# Side-chain substitutions in a minibinder against a DUF1667 protein

The starting design was a 66-residue minibinder that laid its β-sheet against a DUF1667 domain-containing protein from the Terrabacteria group.

Target sequence: MKKIDLTCVVCPFGCLMQIELDDNDKIISVTGNTCKRGETYAENEITDPRRNICSTVRIEGSKVHNVVPVKTSSEIPKDKIFECMKEINKVVAKVPVKIGDVLISNVLGTKVDIVATNNVLD

Starting binder: GMSLEEQAKEVLREQYGLDFSELEIELVIPPSNDPDRLTAFFRDRGRERSMAVYRDRGIVLVFPDQ

Predicted starting complex, target first:
């Protein structure tokens, strides 16, 4: 039996929840939530946690900028974050880069892209 | 030595002059081969967020997720 502490982010109240899991990582109970949406959030967070990444990619060809900020186009599985950062840190983009440009397509087979969030035109 | 989390907090405080007392840094992805940038994962009042922090021509830039 495992117990996990989790803060609910569904509403501004920020309930502190405790989740009990059995030996197969199935939820036995969720406590501390004040609404049903907190219970649903806890269930999703346990079974399929996902995150956005806001990061940078190295730029070549600019005298002014060394990097361009980037983000994931949608959330990716949390357990792929470290591998995703390795992919992001390998990329070197050449100017010009425009907002929305896809710098890594379908990163790690997730169907999520790494896209530029600012212009680097030169 | 300092943990990766502590290094991220110290860098952000000292290099960027930002008060992150309300932020709980959960993970800093190890620095790339470029010492002027990092990505931090943190919890902001219960919300998991990430930010890119980098130095560009002597100016510190912070780009949190939205």
């Amino acid at each position: 039996m495992k117990k996990i502490d989790l803060t609910c982010v569904v509403c501004p109240f920020g309930c502190l929840m405790q989740i009990e899991l059995d030996d197969n990582d199935k939820i036995i109970s969720v406590t501390g939530n004040t609404c049903k949406r907190g219970e649903t959030y806890a269930e999703n967070e346990i079974t399929d946690p996902r995150r956005n990444i806001c990061s940078t990619v190295r730029i070549e060809g600019s005298k002014v900028h060394n990097v361009v900020p980037v983000k994931t186009s949608s959330e990716i599985p949390k357990d792929k974050i470290f591998e995703c950062m390795k992919e992001i840190n390998k990329v070197v983009a050449k100017v010009p880069v425009k907002i929305g440009d896809v710098l890594i397509s379908n990163v790690l087979g997730t169907k999520v892209d790494i896209v530029a969030t600012n212009n680097v035109l030169d | 030595g300092m943990s990766l989390e502590e290094q991220a907090k110290e860098v952000l405080r000292e290099q960027y002059g930002l008060d992150f007392s309300e932020l709980e840094i959960e993970l800093v992805i190890p620095p790339s081969n470029d010492p002027d940038r990092l990505t931090a994962f943190f919890r902001d009042r219960g919300r998991e967020r990430s930010m890119a922090v980098y130095r560009d021509r002597g100016i510190v830039l912070v780009f949190p997720d939205q």

All structures and binding outcomes here came from computation, and none was measured.

The binder's third strand ran alongside a target strand, with binder S50 and A52 hydrogen-bonding to the backbone of target C54. Binder I29 and F41 met a hydrophobic patch formed by target I53, I81 and M85, while binder Y54 and F63 covered the area around target P69. Binder R37 and T39 hydrogen-bonded to target T56 and S55, and binder E48 formed salt bridges with target R51 and K78.

Below, residues belong to the binder unless marked as the target's.

## Design 1: D65→E

D65, on strand 4, only grazed target N52 and C54. Lengthening it to glutamate was predicted to be advantageous. E65 rested against both residues and hydrogen-bonded to target N52, probably thanks to the reach of its extra methylene. This became the running best.

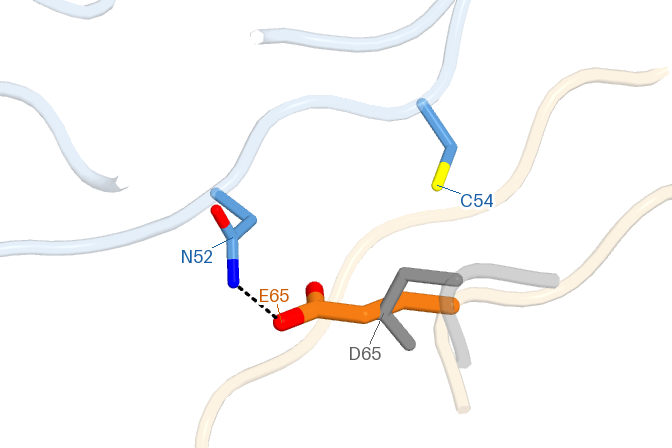
D65→E beside target N52 and C54, with the old side chain gray, the new one orange and target residues blue. Throughout, dashed lines are the polar contacts of just the one model drawn; the discussion ignores those that don't recur across predictions.

## Design 2: A52→M

A52, on strand 3, shared a backbone hydrogen bond with target C54 and sat against target S55. Methionine was computed to be strongly unfavorable, and no reliable binding mode emerged. A long side chain may crowd the closely paired strands.

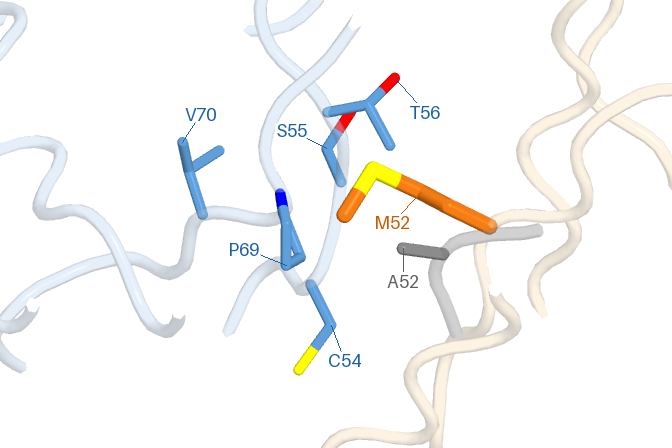
A52→M overlaid on the earlier pose, near target C54, S55, T56 and P69.

## Design 3: D34→N, S50→G, M51→L

S50 hydrogen-bonded to the backbone of target N52 and C54, while D34 and M51 just brushed target R58 and C54, respectively. The predicted effect was sharply negative, leaving the binder's placement uncertain. Losing the serine hydroxyl is a plausible cause, though it was not tested alone.

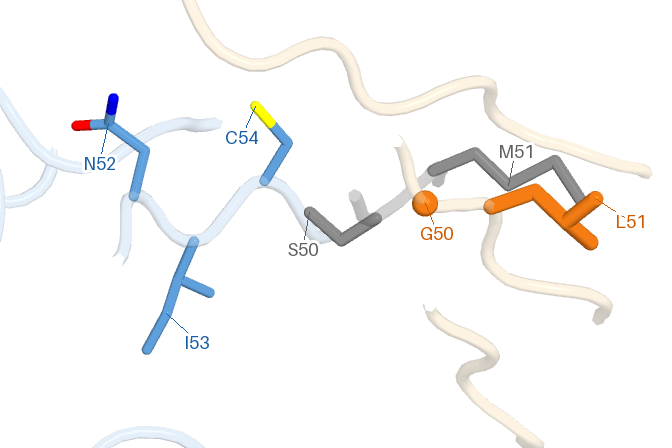
S50→G and M51→L with target N52, I53 and C54.

## Design 4: E65→R

E65 lay against target C54 and hydrogen-bonded to target N52. Arginine was expected to reduce affinity greatly, and the complex could not be modelled with confidence. Its reversed charge or greater bulk may suit this site poorly.

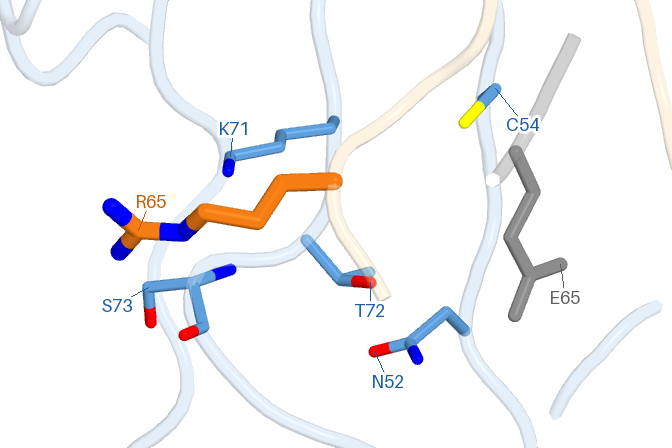
E65→R overlaid on the earlier pose, near target N52, C54 and K71.

## Design 5: T39→L

T39, on strand 2, hydrogen-bonded to target S55 and touched target M85. With leucine, the design was predicted to bind much more weakly and had no dependable pose. Leucine might seem a good partner for methionine, but it removes the hydroxyl and adds volume, either of which could explain the loss.

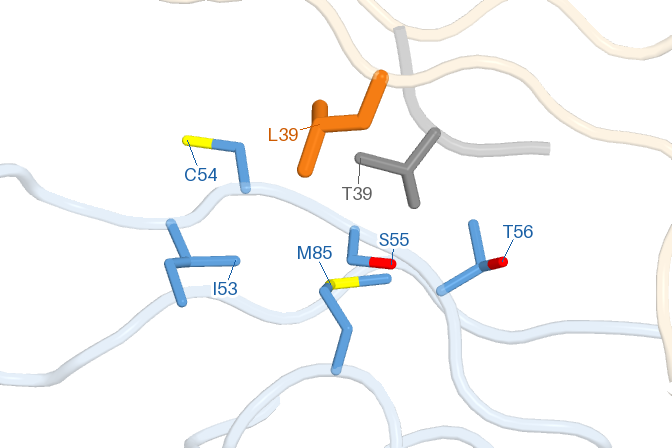
T39→L with target S55, M85 and their neighbors.

## Design 6: I29→L, R37→M, F63→V

I29 contacted target F82 and M85, and F63 covered target P69. R37 lay along target V67 and hydrogen-bonded to the target's T56 side chain and T56 and N89 backbone. The combination was predicted to be severely damaging, with no trustworthy pose. Methionine cannot reproduce arginine's hydrogen bonds, although the two reshaped hydrophobic side chains may also have contributed.

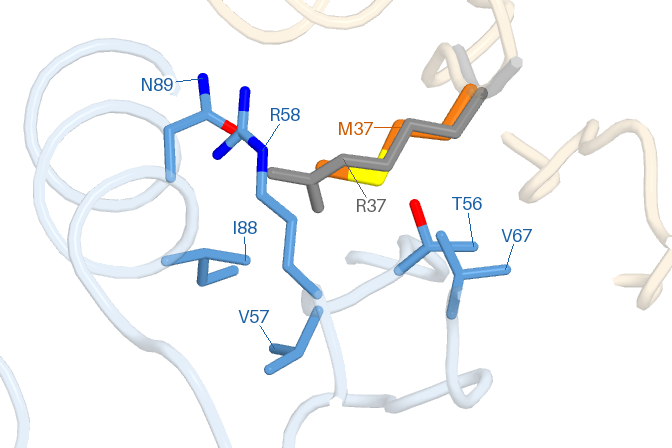
R37→M with target T56, V67 and N89.

## Design 7: L27→P, P31→A, R57→I

L27 touched target F82, P31 met target N89, and R57 leaned on target V64 and H65. Replacing all three was computed to be highly unfavorable, and the docking was unresolved. Proline lacks a backbone NH and may have distorted strand 1, but its share of the loss is unknown.

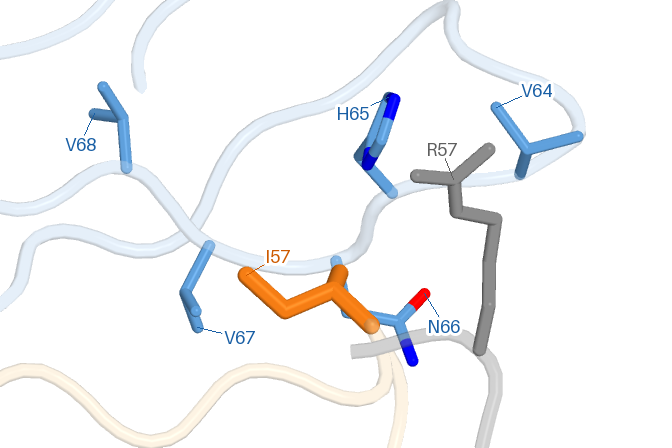
R57→I overlaid on the earlier pose, near target V64 and H65.

## Design 8: R37→Y

R37 linked target T56 and N89 through hydrogen bonds while touching target V67. Tyrosine alone was expected to reduce affinity steeply, and no convincing complex resulted. A rigid ring with one hydroxyl probably cannot replace a flexible chain tipped with several hydrogen-bond donors.

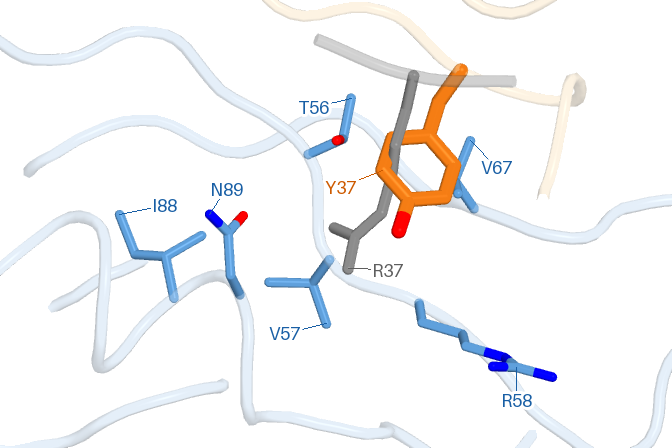
R37→Y overlaid on the earlier pose, near target T56, V67 and N89.

## Design 9: T39→Q, Y54→K, F63→M

T39 met target S55 and M85, Y54 spread over target T56, V67 and P69, and F63 also reached that proline. The predicted effect was strongly negative, without a reliable pose. Removing two aromatic rings probably cost nonpolar contact, and glutamine may have been too long for position 39.

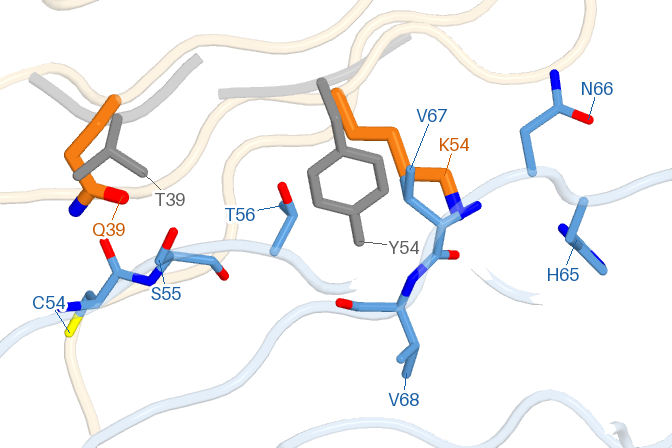
T39→Q and Y54→K overlaid on the earlier pose, near target S55, T56 and V67.

## Design 10: I29→V, P31→N, R37→Q

I29 and P31 rested on target F82, M85 and N89, while R37 bonded to target T56 and N89. This design was predicted to bind more weakly. It adopted a different pose, in which none of the new residues held a steady target contact. The shorter side chains at 29 and 37 may have failed to anchor the original arrangement.

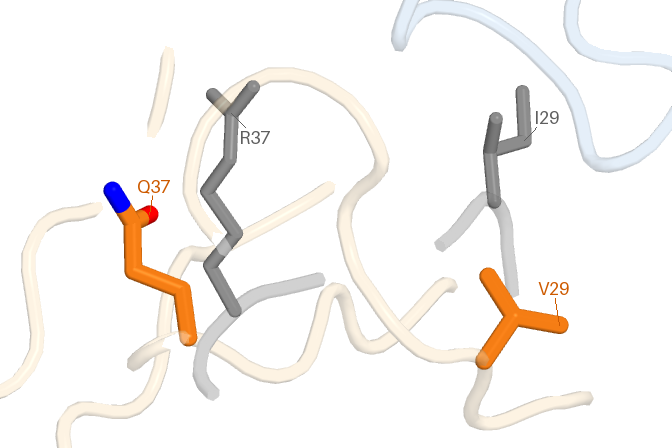
R37→Q and I29→V with the old binder overlaid on this design's pose and no target residue close enough to draw.

## Design 11: R37→P

This substitution put proline in place of the strand 2 arginine that engaged target T56, V67 and N89. It was predicted to be very damaging, and the binder could not be placed reliably. Proline removes the hydrogen-bond donors and probably also disturbs the strand.

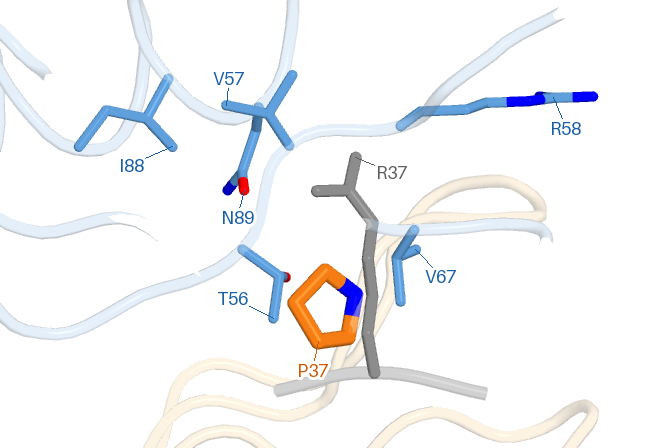
R37→P overlaid on the earlier pose, near target T56, V67 and N89.

## Design 12: P31→Q, S32→E, E65→D

Loop residue P31 touched target N89, S32 had no consistent partner, and E65 hydrogen-bonded to target N52. Together, the substitutions were expected to enhance affinity greatly.

Q31 hydrogen-bonded to target S55, T56 and N89 and lay against target M85. E32 formed a salt bridge with target R58 and touched target N89. D65 kept contact with target C54 but lacked glutamate's hydrogen bond. Elsewhere, E26 paired with target R51, R43 paired with target E45, and T39 bonded to the backbone of target C54, while E48 lost target K78.

The loop's new polar network is the likeliest explanation, especially as aspartate at 65 had earlier ranked below glutamate, but neither loop substitution was isolated. All three were carried forward in the running best.

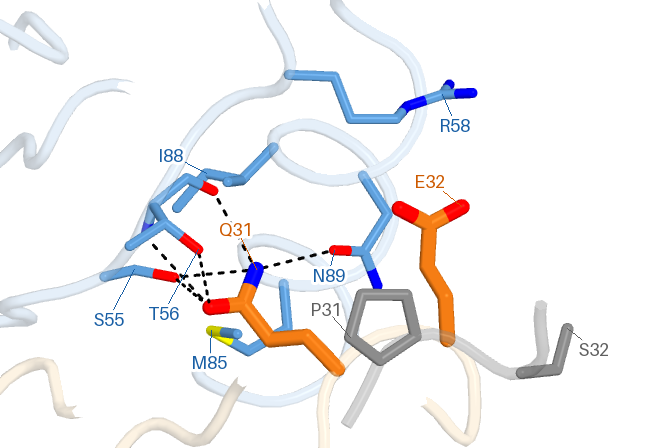
P31→Q and S32→E with target S55, T56, R58, M85 and N89.

## Design 13: L27→F, S50→K, Y54→F

L27 met target F82, and Y54 covered target T56, V67 and P69. S50 nestled against target I53 and bonded to the backbone of target C54. The set was computed to be very unfavorable, with no credible pose. Lysine may not fit so near the target backbone, though the aromatic substitutions could also matter.

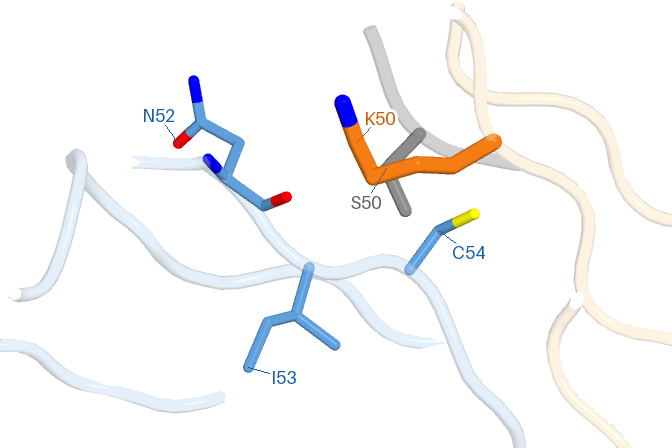
S50→K with target N52, I53 and C54.

## Design 14: M51→V, A52→L

M51 skimmed target C54, and A52 sat against target C54 and S55. The pair was predicted to weaken binding drastically, leaving the interface undefined. As with methionine, crowding at position 52 is a reasonable suspicion.

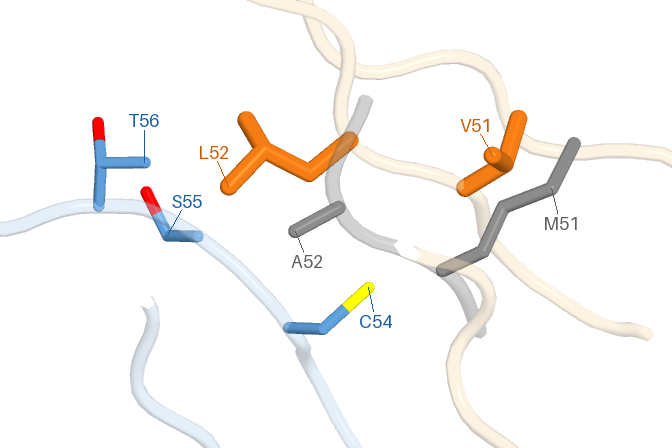
A52→L and M51→V with target C54, S55 and T56.

## Design 15: R43→Y, S50→W

R43 formed a salt bridge with target E45 near the like-charged target R51, and S50 bonded to the backbone of target C54. The predicted effect was heavily negative, and no pose was dependable. Tyrosine cannot keep the salt bridge, and tryptophan is probably too large for the serine's space.

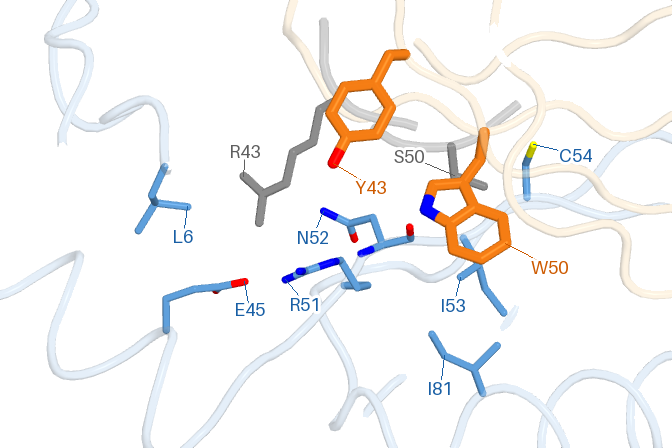
S50→W and R43→Y with target E45, R51, I53 and C54.

## Design 16: E26→L, F41→I, D65→P

E26 paired with target R51, F41 lay on target I53 and I81, and D65 touched target C54. The substitutions were computed to be unfavorable. None of the new residues contacted the target consistently, and R43 lost its salt bridge. Gains elsewhere, including E48 pairing with target K78, apparently did not compensate. Isoleucine may be too short to reach the patch the ring had covered.

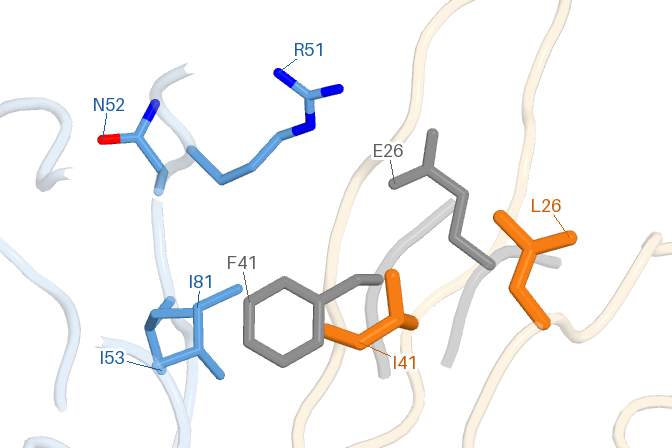
F41→I and E26→L with target R51, I53 and I81.

## Design 17: A52→S, R57→N

A52 contacted target C54 and S55, and R57 rested on target V64. This pair was expected to reduce affinity. S52 kept alanine's contacts and N57 hydrogen-bonded to the backbone of target V64, but T39 lost target S55 and E26 lost target R51. The added hydroxyl may have nudged the sheet, although the loop substitution could also be responsible.

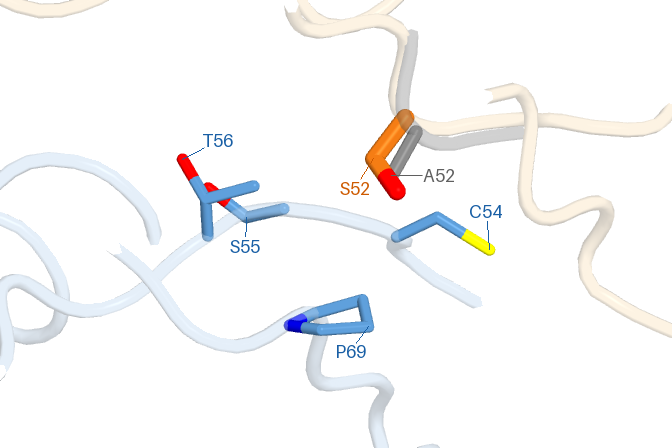
A52→S with target C54, S55, T56 and P69.

## Design 18: E48→W, A52→M, Y54→M

E48 paired with target R51 and hydrogen-bonded to target Y41, close to the like-charged target E45. A52 met target C54 and S55, and Y54 covered target T56, V67 and P69. The design was predicted to bind far more weakly.

W48 bonded to target E45 and touched target R51, without a salt bridge. M52 additionally reached target T56, M54 retained only target V67, and Q31 lost target T56 and M85. Methionine could therefore be accommodated at 52 here, though perhaps at the expense of the Q31 network.

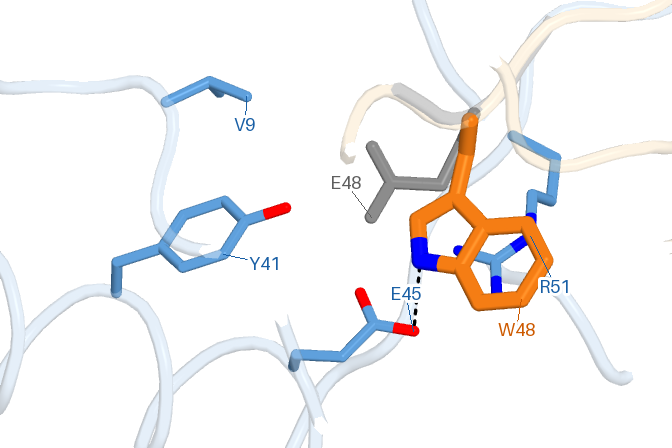
E48→W with target V9, Y41, E45 and R51.

## Design 19: F20→L, D44→Y

Neither F20, in a loop, nor D44, on strand 2, had a lasting target contact. Replacing them was predicted to be advantageous, and both substitutions entered the running best. L20 and Y44 made no steady target contact either. E48 regained target K78 and S50 bonded to the backbone of target N52, while E26 and R43 lost their salt bridges. These contacts do not clearly explain the gain.

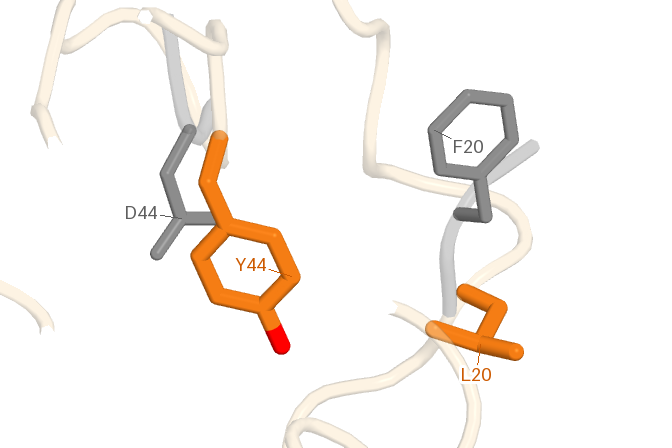
F20→L and D44→Y, with no target residue close enough to draw.

## The overall best design

Design 19 was the overall best, with a confidently modelled interface, and was predicted to bind much more tightly than the start. It carried F20→L, P31→Q, S32→E and D44→Y, with position 65 back at aspartate.

Final binder: GMSLEEQAKEVLREQYGLDLSELEIELVIPQENDPDRLTAFFRYRGRERSMAVYRDRGIVLVFPDQ

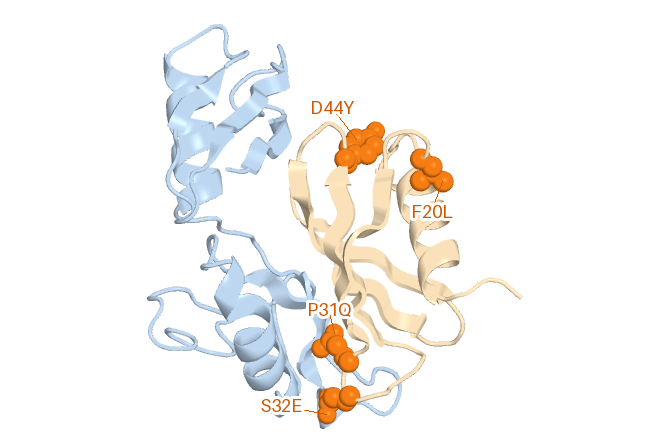
The final complex, with the target pale blue, the binder pale orange and side chains that differ from the start as orange spheres.

## What this target wants from a binder

The predictions favored small side chains along the target strand around C54 and S55: serine at 50 and threonine at 39 for hydrogen bonds, and alanine at 52 for a close fit. Beside them, they favored longer polar residues, with Q31 and R37 converging on target T56, E32 facing target R51's distant counterpart R58, and E48 pairing with target R51 and K78.

Hydrophobic contacts flanked this polar center. L27, I29 and F41 covered target I53, I81, F82 and M85, while Y54 and F63 covered the patch around target V67 and P69. These positions were only changed in combinations, so their individual requirements are less certain. At 65, an acidic residue was favored, with glutamate ahead in the only direct comparison with aspartate.

The predictions argued most clearly against tyrosine or proline at 37, leucine at 39, methionine at 52 and arginine at 65. Combined substitutions also suggested avoiding glycine or bulk at 50, proline within strands, and the removal of interface aromatic rings.